The target is a protein of the cysteine dioxygenase family. Its binding site is a patch of strands and neighboring loops that mixes hydrophobic and charged side chains with exposed backbone. The binder is a nanobody that meets this patch mainly through CDR3. All structures and binding effects here are computed predictions, and none has been measured.

Target sequence: MTTDYAVDKAQSEPGFDFPGAAELIDTVADAVREKEPDRIADQVKKGLCRLISSAEFQLPRAFMEAAEDHYARRLVYRDPEGRFSIVAMTWGVGQGTPLHDHCGLWCVEGVCHGRIRIEQYQHRESRDGLERFRLEEIISSETGGAGCLIPPHEHHRILNDREDDVAVTLHIYGGDMESCNIFLPESGDWYRKESRSLQFDA

Starting nanobody: EVQLQASGGGLVQAGGSLRLSCAASRSLFSEKEMGWYRQAPGKQRELVASITREDEENYPDSVKGRFAISRDNAENTVYLQMNSLKPEDTAVYYCNTMNDRLNMFWGQGTQVTVSS

Folding the sequences together gives this model.
């Protein structure tokens, strides 16, 4: 099988496989042929919602396992051409994010299990390394719910909205999501901006 | 359990005092910025006190001089002493941490109600 074996350094890193993953990957790969991020995100969202509501959809057991002191990020797929990536996140009880951005990448997020509270913020102004945000919307999203974040409207917090169970989400990014900016409360509605590298869990 | 749990809330008359406590697992406690936040219905969750690993304390103007954060490293516990309470302080109070993995842990909140 030498012609059947292709060693390509541009291929994606190993990721988690599950029923429906290949179809999702194909859907996203087709969607990114569009030029406009709004059109891409809309197609991706429809495909993600279809996957999550499918009777055959089943996440790996590992995605139901929360880490003790951080929400887990597990790579599902990394496009060899760098056009998109798919990440699963597991939110234990009490786990969530600070306010953060996606460093200019569009993002589509879907709830695969449980319930997530999403807090959408609008950036208002910058001054001397501080950033001012206003909370615009609080969304409670249950299994099957999905949404899009498209720059410059990319600032949010996510937290597990259940006190008795994990939550699991799938996130599709318009590139490799290896870093973000987080915004830590300083005073009132002012935040200090800090860059962070993001890591994957096994 | 690896969670933050806030307690000590209750009903108090204006001008009174309460002391909140937040028990944390060791993994969440010793190397983290710890904080107290509050959220009234329909309002943005806001910081009311924070303390860094170096014991630097921060407070918004609305509570400065009235609230004091402290921690007990031996007991893995963070406290919020609230004095001179006002009806505006009525909210659910939450404790949290921040670690290198972009994680904020929210324990169950504790209700504080200040009657006039």
């Amino acid at each position: 099988m030498t012609t059947d074996y292709a060693v390509d350094k541009a291929q994606s890193e190993p990721g988690f496989d599950f029923p429906g993953a290949a179809e999702l990957i194909d859907t996203v790969a087709d969607a990114v042929r569009e030029k406009e991020p709004d059109r891409i995100a809309d197609q991706v969202k429809k495909g993600l919602c279809r996957l999550i509501s499918s009777a055959e959809f089943q996440l790996p057991r590992a995605f139901m396992e929360a880490a003790e002191d951080h929400y887990a990020r597990r790579l599902v797929y990394r496009d060899p051409e760098g056009r998109f990536s798919i990440v699963a996140m597991t939110w234990g009880v009490g786990q969530g994010t600070p306010l953060h951005d996606h460093c200019g990448l569009w993002c589509v997020e879907g709830v695969c299990h449980g319930r997530i509270r999403i807090e959408q913020y609008q950036h208002r102004e910058s001054r001397d390394g501080l950033e001012r945000f206003r909370l615009e919307e609080i969304i409670s999203s249950e299994t099957g719910g999905a949404g899009c974040l498209i720059p410059p409207h990319e600032h949010h917090r996510i937290l597990n909205d259940r006190e008795d169970d994990v939550a699991v989400t799938l996130h599709i990014y318009g590139g490799d999501m290896e870093s973000c900016n987080i915004f830590l409360p300083e005073s009132g509605d002012w935040y200090r901006k800090e860059s962070r590298s993001l890591q994957f869990d096994a | 359990e690896v969670q933050l749990q806030a307690s000590g809330g209750g009903l108090v008359q204006a001008g009174g005092s309460l002391r909140l406590s937040c028990a944390a697992s060791r993994s969440l406690f010793s190397e983290k910025e710890m904080g107290w936040y509050r959220q009234a219905p329909g309002k943005q969750r806001e910081l009311v006190a924070s303390i860094t690993r170096e014991d630097e304390e921060n407070y918004p103007d609305s509570v400065k001089g009235r609230f004091a954060i402290s921690r007990d490293n031996a007991e893995n516990t963070v406290y919020l002493q609230m004095n001179s309470l006002k009806p505006e302080d009525t909210a659910v109070y939450y404790c949290n941490t921040m670690n290198d993995r972009l994680n904020m842990f929210w324990g169950q909140g504790t209700q504080v109600t200040v009657s006039s």

Numbering runs sequentially along each chain, with no antibody scheme. Substitutions are always in the binder, and each step is compared with the incumbent, the best design so far.

The first step is Arg101Phe + Leu102Val + Phe105Tyr, all in CDR3. Arg101 hydrogen-bonds to target His70, rests against Gln199 and forms a salt bridge with Asp201, while Leu102 touches target Arg196 and Phe105 touches Gln95. From what the model says, the combination likely diminishes binding. No reliable pose emerges. Phenylalanine cannot supply arginine's polar interactions, though any of the three substitutions could be responsible.

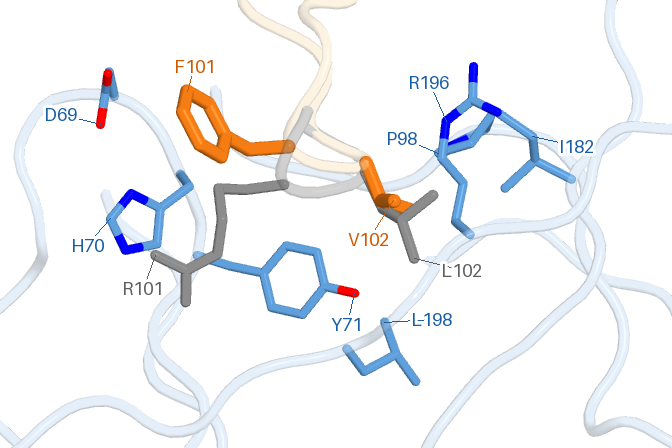
Leu102Val and Arg101Phe near target His70, Ile182 and Arg196, with old side chains gray, new ones orange and target residues blue. Here and below, any dashes link polar atoms that lie close in one sampled model; a bond that most other predictions lack is treated as absent in the text.

Next, again from the start, comes Asn99Arg + Met104Asp + Phe105Tyr. Asn99 hydrogen-bonds to the backbone of target Asp69. Met104 pairs backbone to backbone with target Gly96 and lies against Thr97 and Pro98, with Phe105 on Gln95. With these substitutions, the binder appears in the model to bind much less tightly. Its placement is again uncertain, so the contacts offer no explanation.

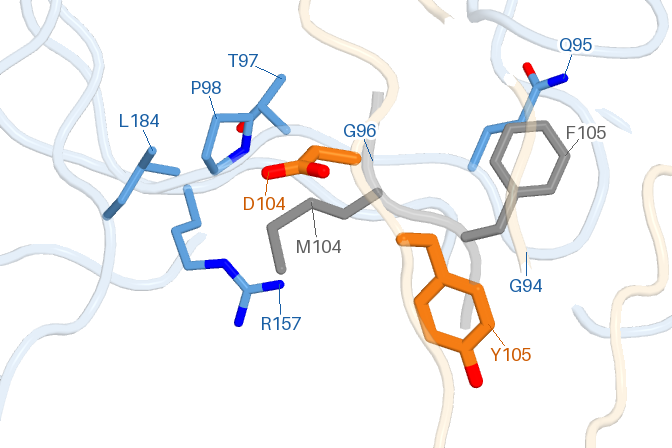
Met104Asp and Phe105Tyr beside target Gln95, Gly96, Pro98 and Arg157.

Glu33Trp + Asn103Thr changes CDR1 and CDR3 together. Glu33 has a salt bridge with target Arg192, and Asn103 touches His70 and hydrogen-bonds to the Asp69 backbone. This variant's predicted binding far outperforms the incumbent's, and it takes over. Trp33 lies on target Leu184 and Pro185. Thr103 nestles among His70, Tyr71 and Gln95, bonding to the Tyr71 backbone instead. Both the newly covered hydrophobic surface and the snug polar fit may help, but their shares cannot be separated.

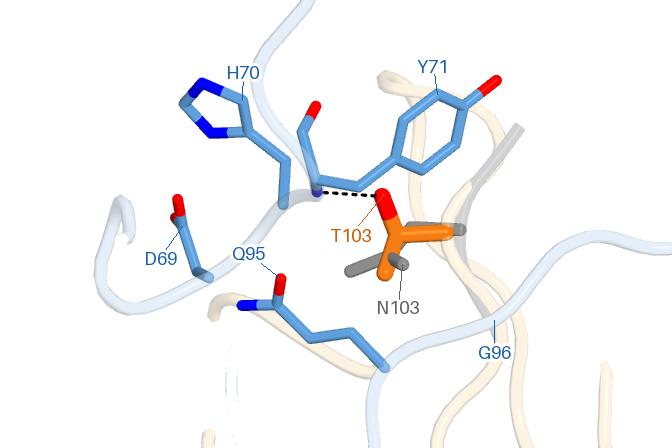
Asn103Thr among target Asp69, His70, Tyr71 and Gln95.

Leu102Val + Thr103Gln alters that threonine and the adjacent leucine, which now touches target Ile182 as well as Arg196. Computed scoring places the pair far below the incumbent. Gln103 keeps the threonine's partners and adds a bond to the target's Gly96 backbone, but Val102 trades Ile182 for Pro98. Binder Phe105 also leaves Gln95, and Trp106 loses its backbone bond to Gly94. The extra hydrogen bond may come at the cost of the loop's overall fit.

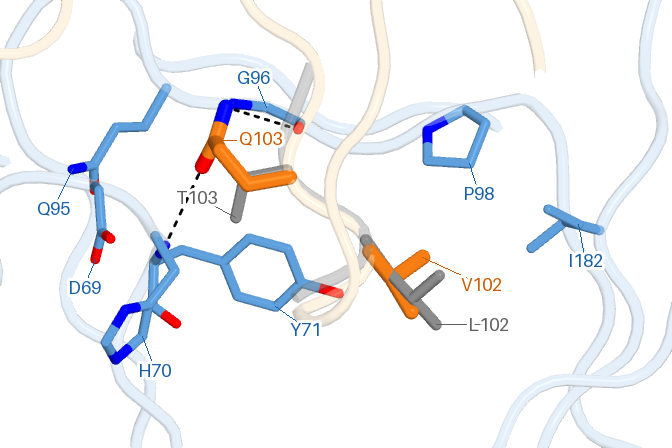
Leu102Val and Thr103Gln near target Tyr71, Gly96, Pro98 and Ile182.

In Ser27Thr + Tyr59Lys + Phe105Ala, the first two residues only graze target Asp69 and Ser187, respectively, while Phe105 rests on Asp69 and Gln95. Swapped into the incumbent, the set is predicted to impair binding. Thr27 remains marginal, Lys59 finds no lasting partner and Ala105 just brushes Gly94. Removing the ring is the likeliest cost.

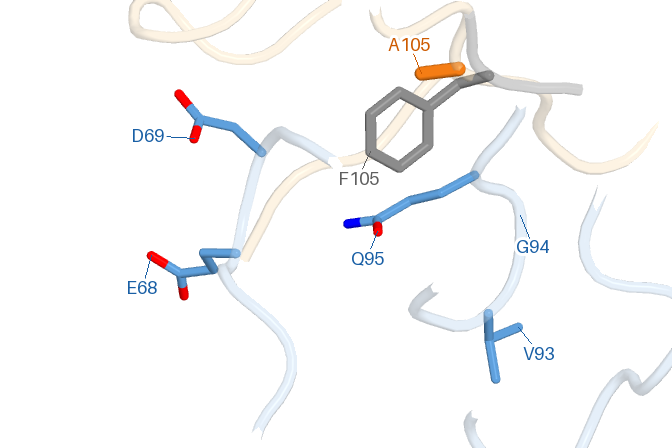
Phe105Ala beside target Asp69, Gly94 and Gln95.

Met98Tyr + Leu102Tyr + Thr103Tyr replaces the methionine lying on target Pro98, Ile182 and Leu184, the leucine on Ile182 and Arg196, and the threonine bonded to Tyr71. The model says this likely diminishes binding a great deal. It settles on no dependable pose, perhaps because so many rings crowd a closely fitted loop.

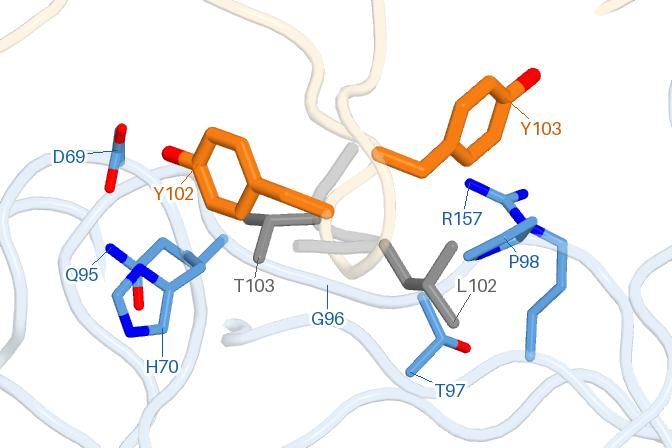
Leu102Tyr and Thr103Tyr near target His70, Gln95 and Pro98.

The next step, Asn99Leu + Arg101Lys + Phe105Ser, involves the bond to the target's Asp69 backbone, the arginine's links to His70, Gln199 and Asp201, and the ring on Asp69 and Gln95. With it, predicted binding becomes much weaker. Leu99 touches Asp69 without bonding, and Ser105 hardly reaches Gly94. Lys101 keeps the salt bridge but loses the His70 hydrogen bond and the Gln199 contact. Binder Asp100 also ends up near target Asp69, so repulsion may compound the losses.

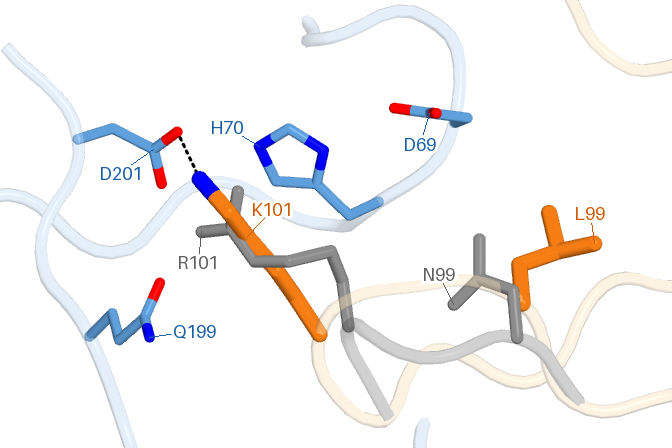
Arg101Lys and Asn99Leu with target Asp69, His70, Gln199 and Asp201.

Thr103Val, on its own, puts a methyl in place of the hydroxyl of the residue bonded to the target's Tyr71 backbone. This variant's modelled binding falls far short of the incumbent's, and no convincing pose is found. Valine has nearly threonine's shape, so the hydroxyl and its hydrogen bond are probably what matter.

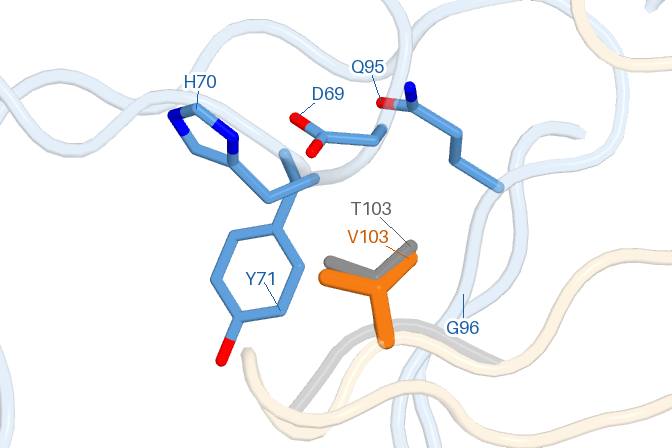
Thr103Val beside target His70, Tyr71 and Gln95.

Glu31Phe changes a CDR1 residue that forms a salt bridge with target Arg196. Computed scoring puts it about level with the incumbent, which stays. Phe31 makes no persistent contact, and the binder's N-terminus loses some of its hold on target Glu68 and Asp69. This particular salt bridge seems dispensable.

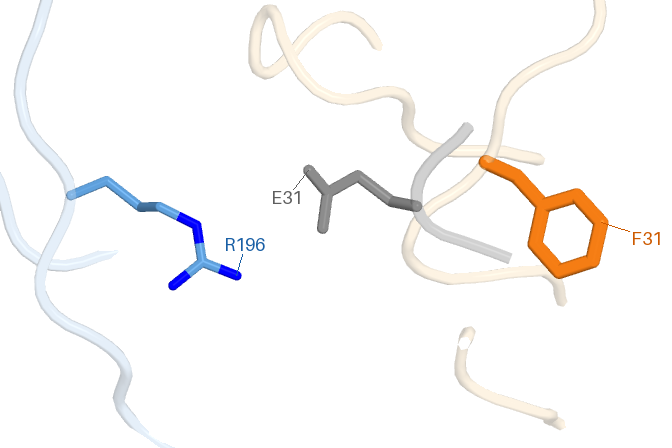
Glu31Phe near target Arg196.

Asn99Tyr + Leu102Tyr returns to the asparagine bonded to target Asp69 and the leucine on Ile182 and Arg196. Swapped in, the pair is expected to impair binding. Tyr99 merely leans on Asp69, while Tyr102 moves to target Tyr71, Arg73 and Leu198. Binder Arg101 loses His70, and Met98 loses Ile182. The rings seem to displace their neighbors, outweighing gains such as a salt bridge from binder Arg26 to target Glu68.

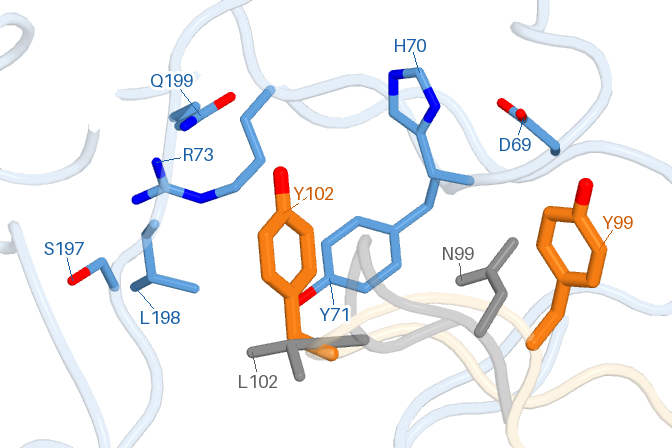
Leu102Tyr and Asn99Tyr near target Asp69, Tyr71, Arg73 and Leu198.

Lys32Glu reverses the charge of a CDR1 residue with no stable target contact. From what the model says, it likely enhances binding, and it becomes the incumbent. Glu32 forms a salt bridge with target Arg196, and binder Leu28 regains a contact with Asp69. Replacing a positive charge with a negative one near that arginine plausibly explains the gain.

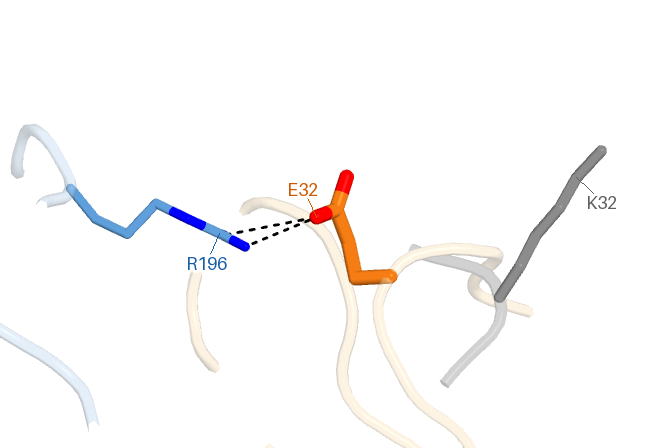
Lys32Glu near target Arg196.

Then comes Arg53Tyr + Asn99Arg + Phe105Trp. Arg53, in CDR2, sits near the similarly charged target Arg196. Asn99 still bonds to the Asp69 backbone, and Phe105 covers Asp69 and Gln95. With these substitutions, the modelled binder appears to hold on far less tightly. Tyr53 has no regular partner, Arg99 forms a salt bridge with Asp69, and Trp105 touches only Gln95. Binder Trp33 slips off Leu184. The new charge pair may be a poor replacement for the backbone bond, though the blame could be shared.

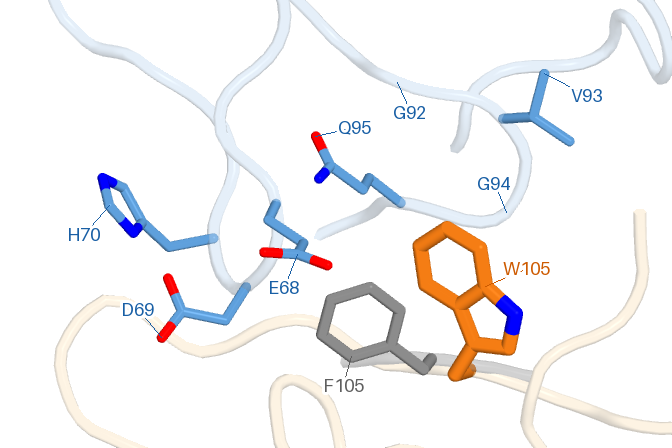
Phe105Trp beside target Asp69, Gly94 and Gln95.

Ser27Tyr + Thr103Ser enlarges a residue skimming target Glu68 and Asp69 and trims the one set among His70, Tyr71 and Gln95. The variant's predicted binding underperforms the incumbent's. Tyr27 touches Asp69, but binder Leu28 no longer does. Ser103 keeps the Tyr71 bond and loses Gln95, which suggests that threonine's methyl contributes too, although Tyr27 confounds the comparison.

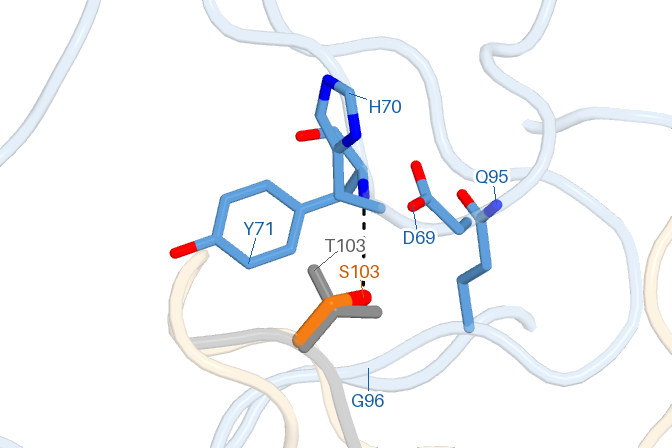
Thr103Ser among target His70, Tyr71 and Gln95.

Asn58His + Asn99Trp + Met104Asn changes a CDR2 contact with target Glu186, the bond to Asp69, and the residue running along Gly96, Thr97 and Pro98. Computed scoring places it far below the incumbent. With no trustworthy pose, the cause stays unresolved.

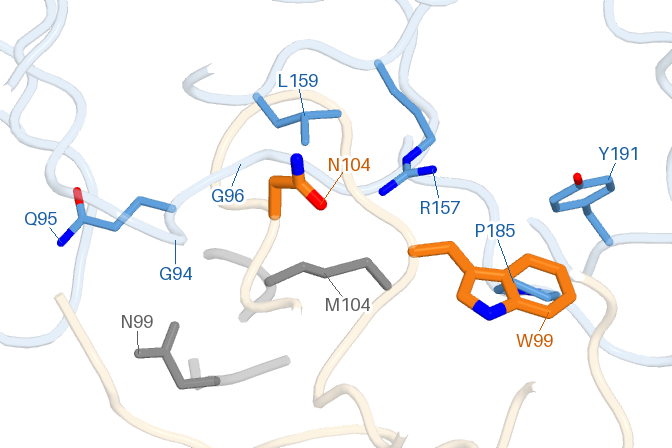
Asn99Trp and Met104Asn, laid onto the earlier design's pose, with target Gln95, Gly96 and Arg157.

Arg101Asn alone shortens and neutralizes the side chain spanning target His70, Gln199 and Asp201. Swapped into the incumbent, it is predicted to impair binding. Asn101 still touches His70, but the hydrogen bond, salt bridge and Gln199 contact disappear. This position probably needs both reach and positive charge.

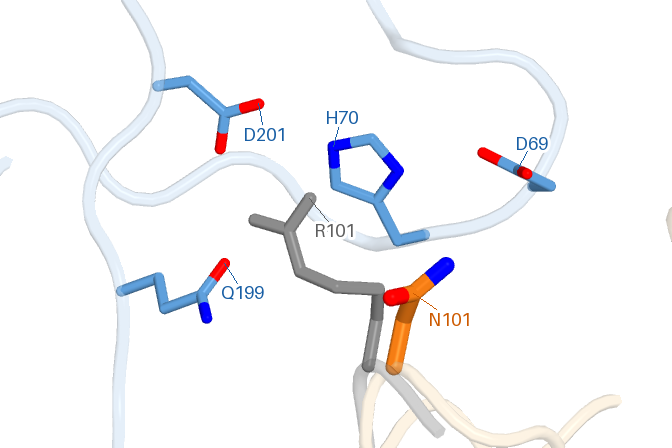
Arg101Asn with target His70, Gln199 and Asp201.

In Phe29Ser + Met104Glu + Phe105Trp, Phe29 has no consistent target contact, Met104 follows target Gly96 through Pro98, and Phe105 lies on Asp69 and Gln95. The model says the set likely enhances binding, so it is kept. Ser29 stays out of contact. Glu104 preserves methionine's backbone bond and packing while adding a salt bridge to target Arg157, and Trp105 spreads over Asp69, Gly94 and Gln95. The charge pair and broader ring are both plausible contributors, but neither is isolated, and Trp105 also appears in an earlier losing variant.

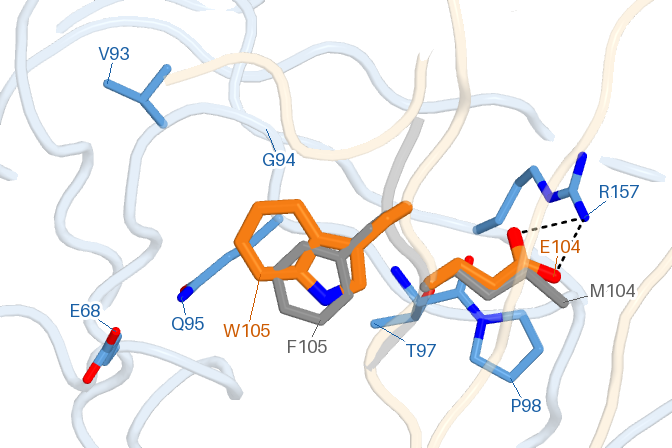
Met104Glu and Phe105Trp beside target Gly94, Gln95, Pro98 and Arg157.

The best design overall carries Phe29Ser + Lys32Glu + Glu33Trp + Asn103Thr + Met104Glu + Phe105Trp. It is predicted to bind far better than the start, with a confidently modelled interface.

Final nanobody: EVQLQASGGGLVQAGGSLRLSCAASRSLSSEEWMGWYRQAPGKQRELVASITREDEENYPDSVKGRFAISRDNAENTVYLQMNSLKPEDTAVYYCNTMNDRLTEWWGQGTQVTVSS

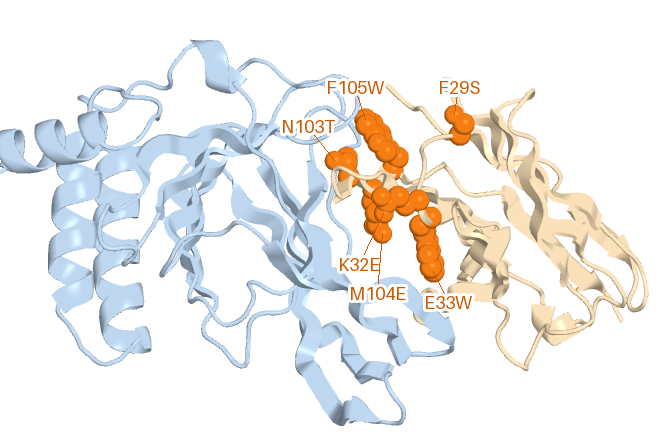
The final complex, with the target pale blue, the binder pale orange and side chains that differ from the start as orange spheres.

For this target, the predictions favor a closely fitted CDR3 supported by CDR1. Single substitutions give the clearest guidance: threonine at binder position 103 to bond with the target's Tyr71 backbone, arginine at 101 to span His70 and Asp201, and glutamate at 32 to meet Arg196.

Grouped substitutions more tentatively favor tryptophan at 33 over target Leu184 and Pro185, glutamate at 104 reaching Arg157, and a large aromatic at 105 across Asp69 and Gln95. They also support keeping Met98 and Leu102 against target Ile182, and Asn99 on the Asp69 backbone, since every variant replacing Asn99 fares worse.

The things to avoid, on these predictions, are losing the hydroxyl at 103, shortening 101, shrinking 105 and crowding positions 98 to 103 with rings. A new hydrogen bond or salt bridge looks most useful when the surrounding contacts survive.